Q: What chemical problem does this site pose?

A: The target, a PDZ domain-containing protein from Alphaproteobacteria, presents leucines and methionines on helices and strands, interspersed with serines and positively charged side chains. An antibody Fv has to cover the greasy parts while satisfying the polar groups it buries. All structures and binding effects here are computed, not measured in a laboratory.

Q: The target's sequence is: MAPPGGAPAPVSAAAPAAAAPTGPVVDPKRLMAQASLRPRMDGLRIKGFTLAARGDGAALRAAGLQSGDVILAVNGAELNSLQGLSQLSGELSGSSAAEIRFERNGQVQTTTIRTGP

The starting Fv is: VH: EVQLVESGGGLVQPGGSLRLSCAASGFTVSNYAMTWVRQAPGKGLEWIGYIDNDGGDTYYASWAKSRSTISRDTSKNTVYLQMGSLRAEDMAVYYCARYWPFDEYIIPAWGQGTTVTVSS VL: AIRMTQSPSSFSASTGDRVTITCQASESIRLYLSWYQQKPGKAPKLLIYYTSFLQSGVPSRFSGSGSGTDFTLTISSLQPEDFATYYCAQGYSDSSDPVVFGGGTKVEIK

How are residues identified?

A: Numbering runs sequentially along each chain, not by an antibody scheme. Binder residues are marked heavy-chain or light-chain; all others are the target's. Each mutant is made from, and compared with, the working design, the best so far.

Q: Heavy-chain D54, in CDR-H2, rests against K29, R30 and A33, near the like-charged D27. Is binding better after D54W?

A: No, it is predicted to be worse, so the mutation is dropped. Tryptophan keeps R30 and A33 but loses K29. An acid probably suits this basic patch, despite D27.

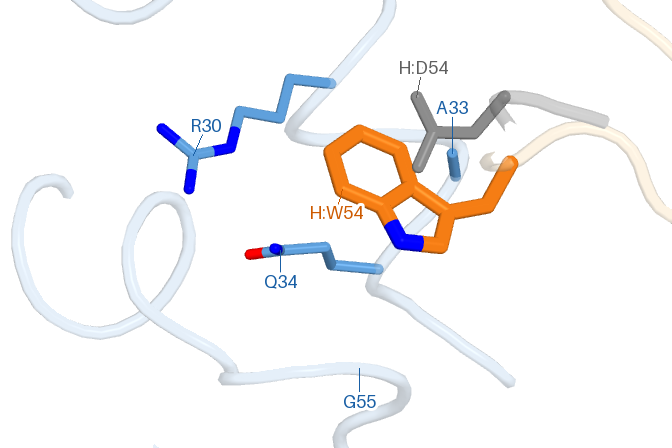
Heavy-chain D54W near R30, A33, Q34 and G55, with the old binder overlaid on the new pose; close-ups show old side chains in gray, new ones in orange and target residues in blue. The close-ups each come from a single predicted structure, whose polar contacts are dashed; a bond that most other predictions lack is treated as absent in the text.

Q: Heavy-chain F102, in CDR-H3, nestles among M32, A35, L37, L85, L88 and S89, and its backbone hydrogen-bonds to that of L37. Should F102I be avoided?

A: Yes, predicted binding drops sharply, and no reliable pose emerges. Isoleucine is hydrophobic too, but a shorter, branched side chain probably cannot fill the pocket as the ring does.

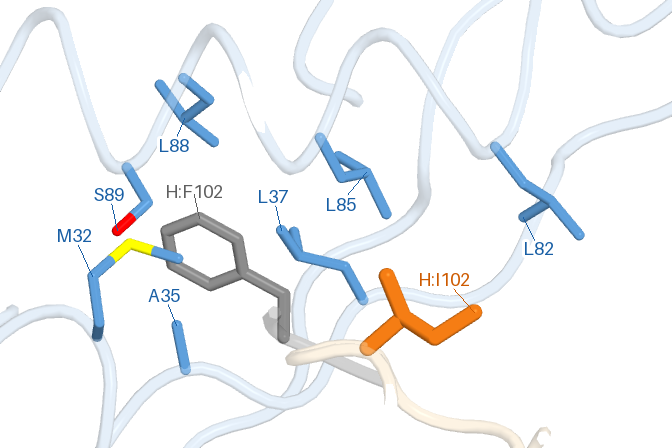
Heavy-chain F102I amid M32, A35, L37, L82, L85, L88 and S89.

Q: Its neighbour, heavy-chain P101, lies against S89. Does P101Q tend to improve or spoil binding?

A: It tends to spoil it in the model, so proline stays. Glutamine only grazes M32 and R54, and the pose shifts. Some new contacts form, but heavy-chain W100 loses its hydrogen bond to the L82 backbone. Proline's rigidity may hold the loop in register.

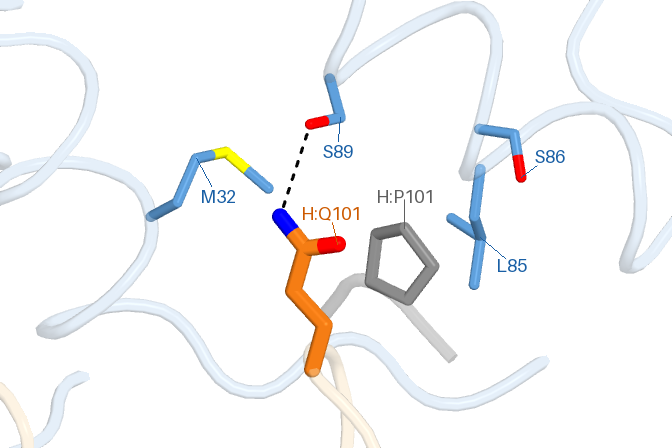
Heavy-chain P101Q with M32, L85, S86 and S89.

Q: Heavy-chain W100 covers L82, Q83, L85 and S86, hydrogen-bonding to L82 and S86. The light-chain G91 backbone, in CDR-L3, bonds to R38. Is binding better with heavy-chain W100Y, the pocket mutation heavy-chain F102T and light-chain G91D together?

A: No, it is predicted to be far worse, with no dependable pose. Losing the pocket's ring could suffice, as with isoleucine, but the three effects cannot be separated.

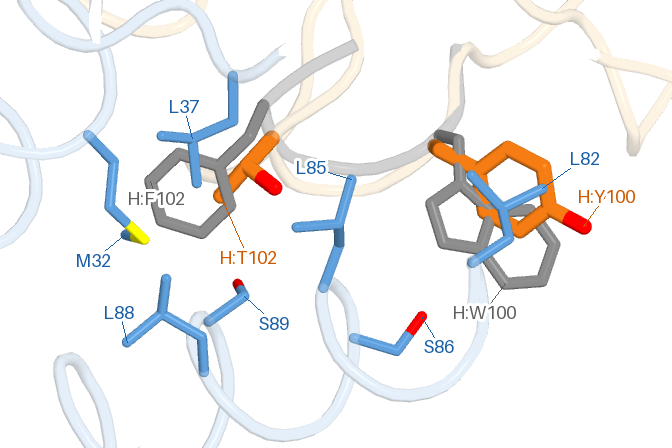
Heavy-chain F102T and W100Y overlaid on the earlier pose, with M32, L37, L82, L85, S86, L88 and S89.

Q: Heavy-chain Y50, in CDR-H2, has no stable target contact, heavy-chain P101 meets S89, and light-chain Y32, in CDR-L1, lies on R38 and P39. Should heavy-chain Y50A and P101F with light-chain Y32F be avoided?

A: Yes, computed binding falls steeply and the pose becomes uncertain. Replacing the proline is a suspect, given the glutamine result, though either tyrosine might matter too.

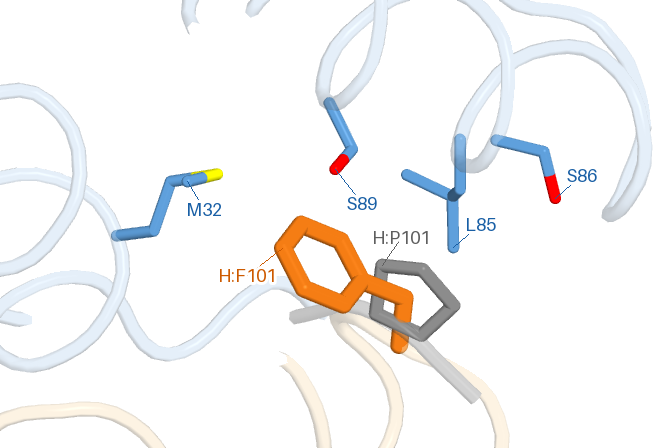
Heavy-chain P101F beside M32, L85, S86 and S89.

Q: Heavy-chain D52, in CDR-H2, just brushes A33 and R54. Does D52R improve or spoil binding?

A: It is predicted to improve it, and this mutant becomes the working design. Arginine hydrogen-bonds to the A33 backbone and lies along R54. Its longer reach apparently outweighs the repulsion between like charges.

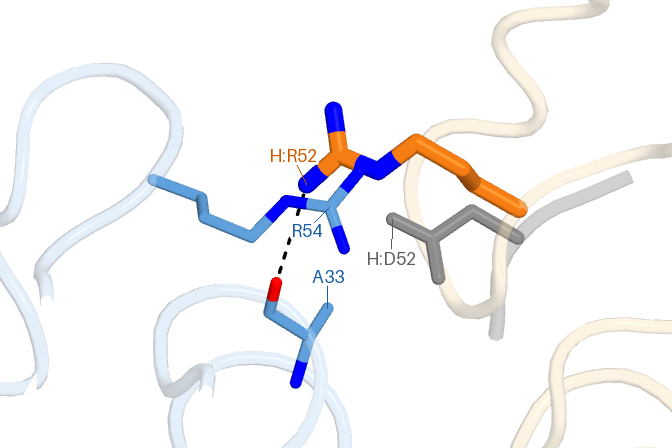
Heavy-chain D52R with A33 and R54.

Q: Heavy-chain Y32, in CDR-H1, skims S89, while heavy-chain P101 and F102 sit as before, against S89 and in the pocket. Is binding better after heavy-chain Y32F, P101L and F102T?

A: No, the prediction is far worse and offers no trustworthy pose, so none is kept. Blame cannot be divided, but both the proline and the phenylalanine suffered when replaced singly.

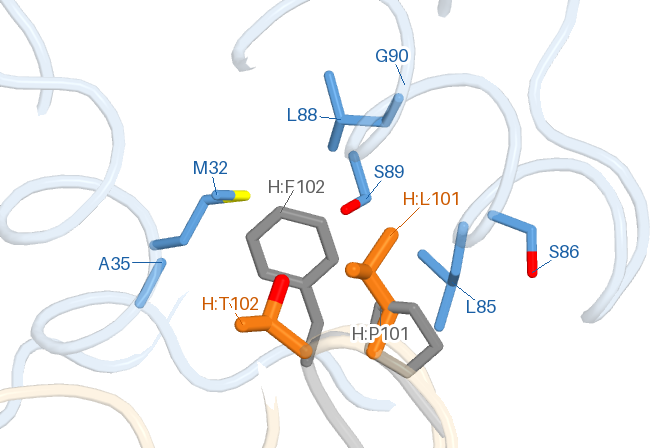
Heavy-chain F102T and P101L overlaid on the earlier pose, with M32, A35, L85, S86, L88, S89 and G90.

Q: Heavy-chain P108, at the end of CDR-H3, makes no consistent target contact. Should P108Y be avoided?

A: No, it boosts predicted binding and joins the working design. Tyrosine scarcely reaches S86. Light-chain Y50 gains contact with F49 and light-chain F53 with R45, while heavy-chain W100 loses its hydrogen bonds to L82 and S86. The benefit may be indirect, through how the loop sits.

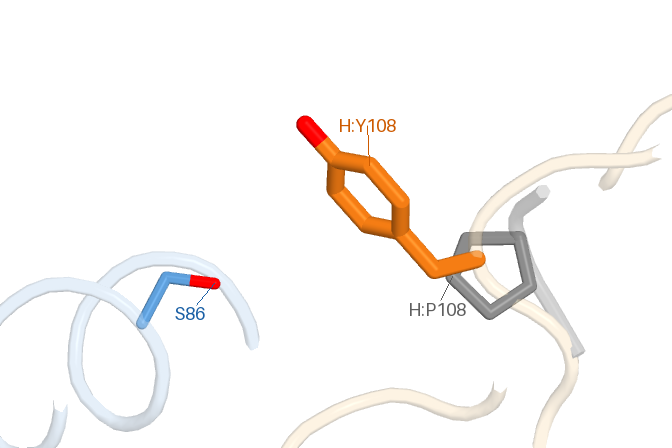
Heavy-chain P108Y near S86.

Q: Heavy-chain E104, in CDR-H3, forms a salt bridge with R54. Light-chain L31, in CDR-L1, touches M41, and light-chain F53, in CDR-L2, covers M41, R45 and I46. Do heavy-chain E104P and light-chain L31I and F53L together improve or spoil binding?

A: They improve it in the model, and all three are carried forward. Proline gives up the salt bridge and meets L82, isoleucine keeps M41, and leucine retains only I46. Heavy-chain Y32 now hydrogen-bonds to S89 and heavy-chain D103 to S36, though light-chain Y50 leaves F49 and L82. The loops may seat better, but no single mutation can take the credit.

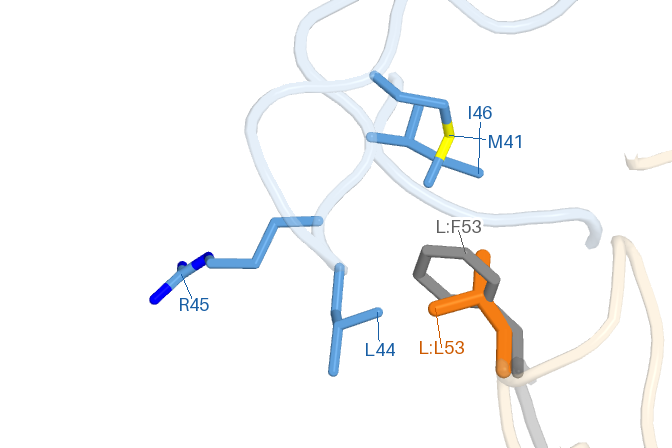
Light-chain F53L with M41, L44, R45 and I46.

Q: In this working design, light-chain D94, in CDR-L3, has a salt bridge with R54. Is binding better after D94V?

A: Not better; it is predicted to be about the same, so aspartate stays. Valine loses the bridge and hardly touches R38. That charge pair seems to add little, perhaps because water competes for it.

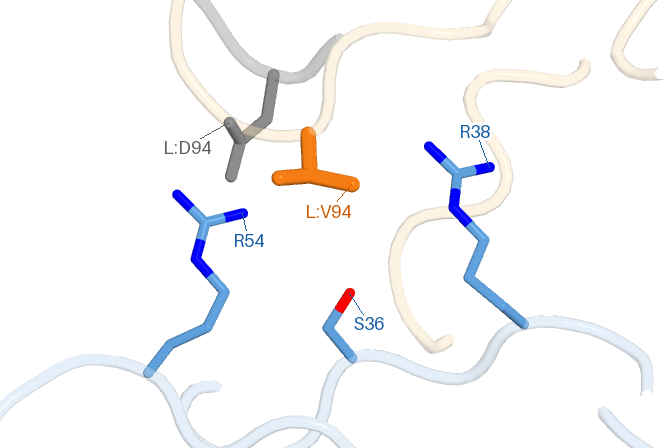
Light-chain D94V with S36, R38 and R54.

Q: Heavy-chain P104 now rests on L82. Should P104S be avoided?

A: Not necessarily; it is roughly neutral in the prediction, and the working design stands. Serine leaves L82 and grazes R38, while heavy-chain N31 gains a hydrogen bond to K29. Proline itself therefore seems inessential to the earlier gain.

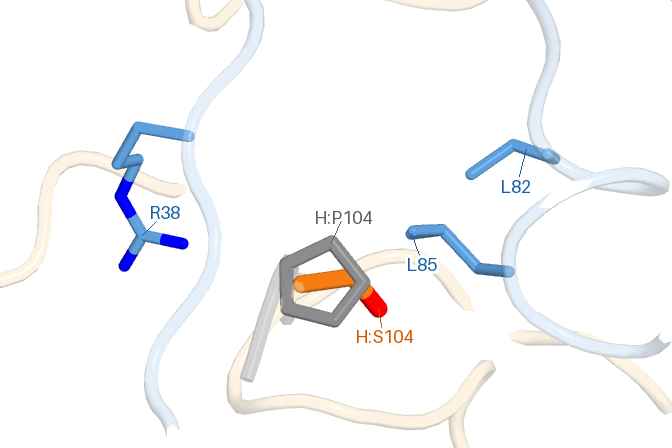
Heavy-chain P104S with R38, L82 and L85.

Q: Heavy-chain R52 bonds to the A33 backbone, close to the like-charged R54. Does R52W improve or spoil binding?

A: It spoils predicted binding badly, so arginine remains. Tryptophan keeps the A33 bond and leans on R54 without repulsion, so local contacts don't explain the loss. Elsewhere, heavy-chain Y32 loses its bond to S89, heavy-chain D103 its bond to S36, and heavy-chain P101 its contact with L85. The rigid ring may unseat neighbouring loops.

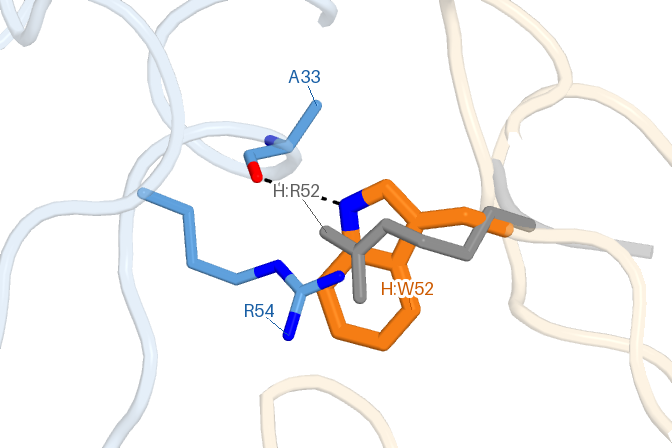
Heavy-chain R52W with A33 and R54.

Q: Heavy-chain D54 contacts K29, R30 and A33, light-chain I31 touches M41, and light-chain Y49, in the framework, lies on L82 and bonds to its backbone. Is binding better after heavy-chain D54Y with light-chain I31V and Y49M?

A: No, it is computed to be far worse, and all three are discarded. Tyrosine keeps the aspartate's neighbours but lacks its charge, valine slips off M41, and methionine meets L82 without the hydrogen bond. Heavy-chain D103 gains a salt bridge with R38, but heavy-chain S30 and Y32 lose their bonds to K29 and S89. Any of the mutations could contribute.

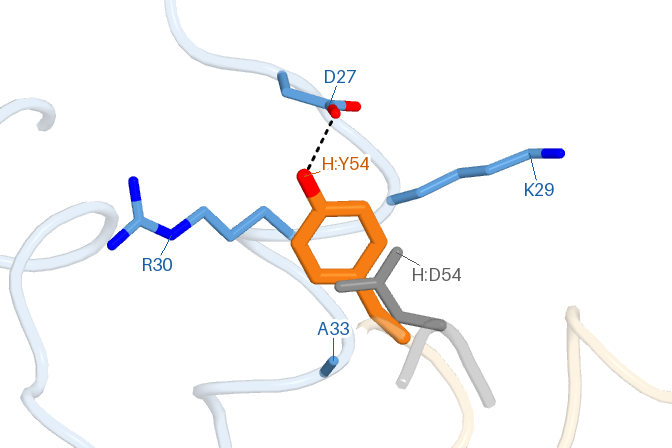
Heavy-chain D54Y with D27, K29, R30 and A33.

Q: Heavy-chain Y108 makes only glancing contact with S86. Should the reversion Y108P be avoided?

A: Yes, predicted binding drops sharply, so tyrosine stays. Proline has no lasting target contact. Heavy-chain W100 regains its bond to L82, but the S89, S36 and L85 contacts lost with heavy-chain R52W vanish here too. This supports an indirect role for tyrosine in positioning CDR-H3.

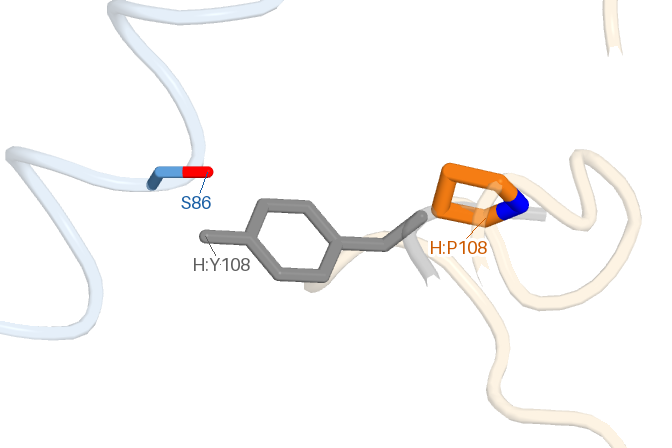
Heavy-chain Y108P near S86.

Q: Which design is best overall?

A: The one carrying heavy-chain D52R, E104P and P108Y with light-chain L31I and F53L. It is predicted to bind far better than the start, with a confidently modelled interface.

Its sequence is: VH: EVQLVESGGGLVQPGGSLRLSCAASGFTVSNYAMTWVRQAPGKGLEWIGYIRNDGGDTYYASWAKSRSTISRDTSKNTVYLQMGSLRAEDMAVYYCARYWPFDPYIIYAWGQGTTVTVSS VL: AIRMTQSPSSFSASTGDRVTITCQASESIRIYLSWYQQKPGKAPKLLIYYTSLLQSGVPSRFSGSGSGTDFTLTISSLQPEDFATYYCAQGYSDSSDPVVFGGGTKVEIK

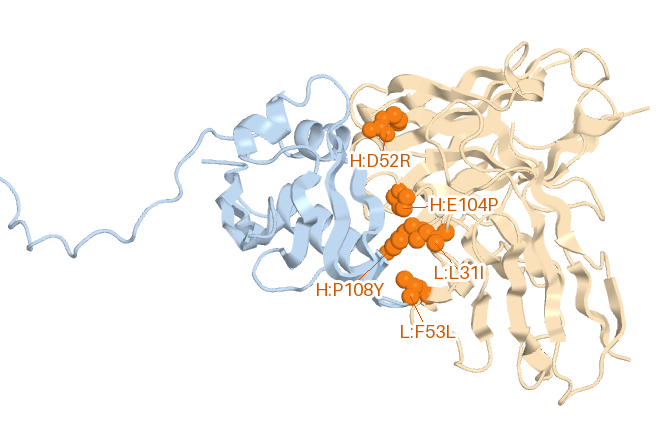
The final complex, with the target pale blue, the binder pale orange and side chains that differ from the start as orange spheres.

Q: What does this target want from a binder?

A: The predictions favor a CDR-H3 that sets heavy-chain F102 into the pocket of M32, A35, L37, L85 and L88, with its backbone paired to L37. Around it they favor rigid heavy-chain P101 and, despite its slight contact, heavy-chain Y108. In CDR-H2, they favor long, flexible heavy-chain R52 reaching the A33 backbone and acidic heavy-chain D54 by K29 and R30.

Heavy-chain W100 and light-chain Y49 cover L82, light-chain Y32 lies on R38 and P39, and aliphatic light-chain I31 and L53 meet M41 and I46, though none was tested alone. Heavy-chain position 104 accepts proline or serine, and the light-chain D94 salt bridge looks dispensable.

The predictions argue against smaller, branched residues in the pocket, replacing heavy-chain P101, bulky aromatics at heavy-chain 52 or 54, and proline at heavy-chain 108.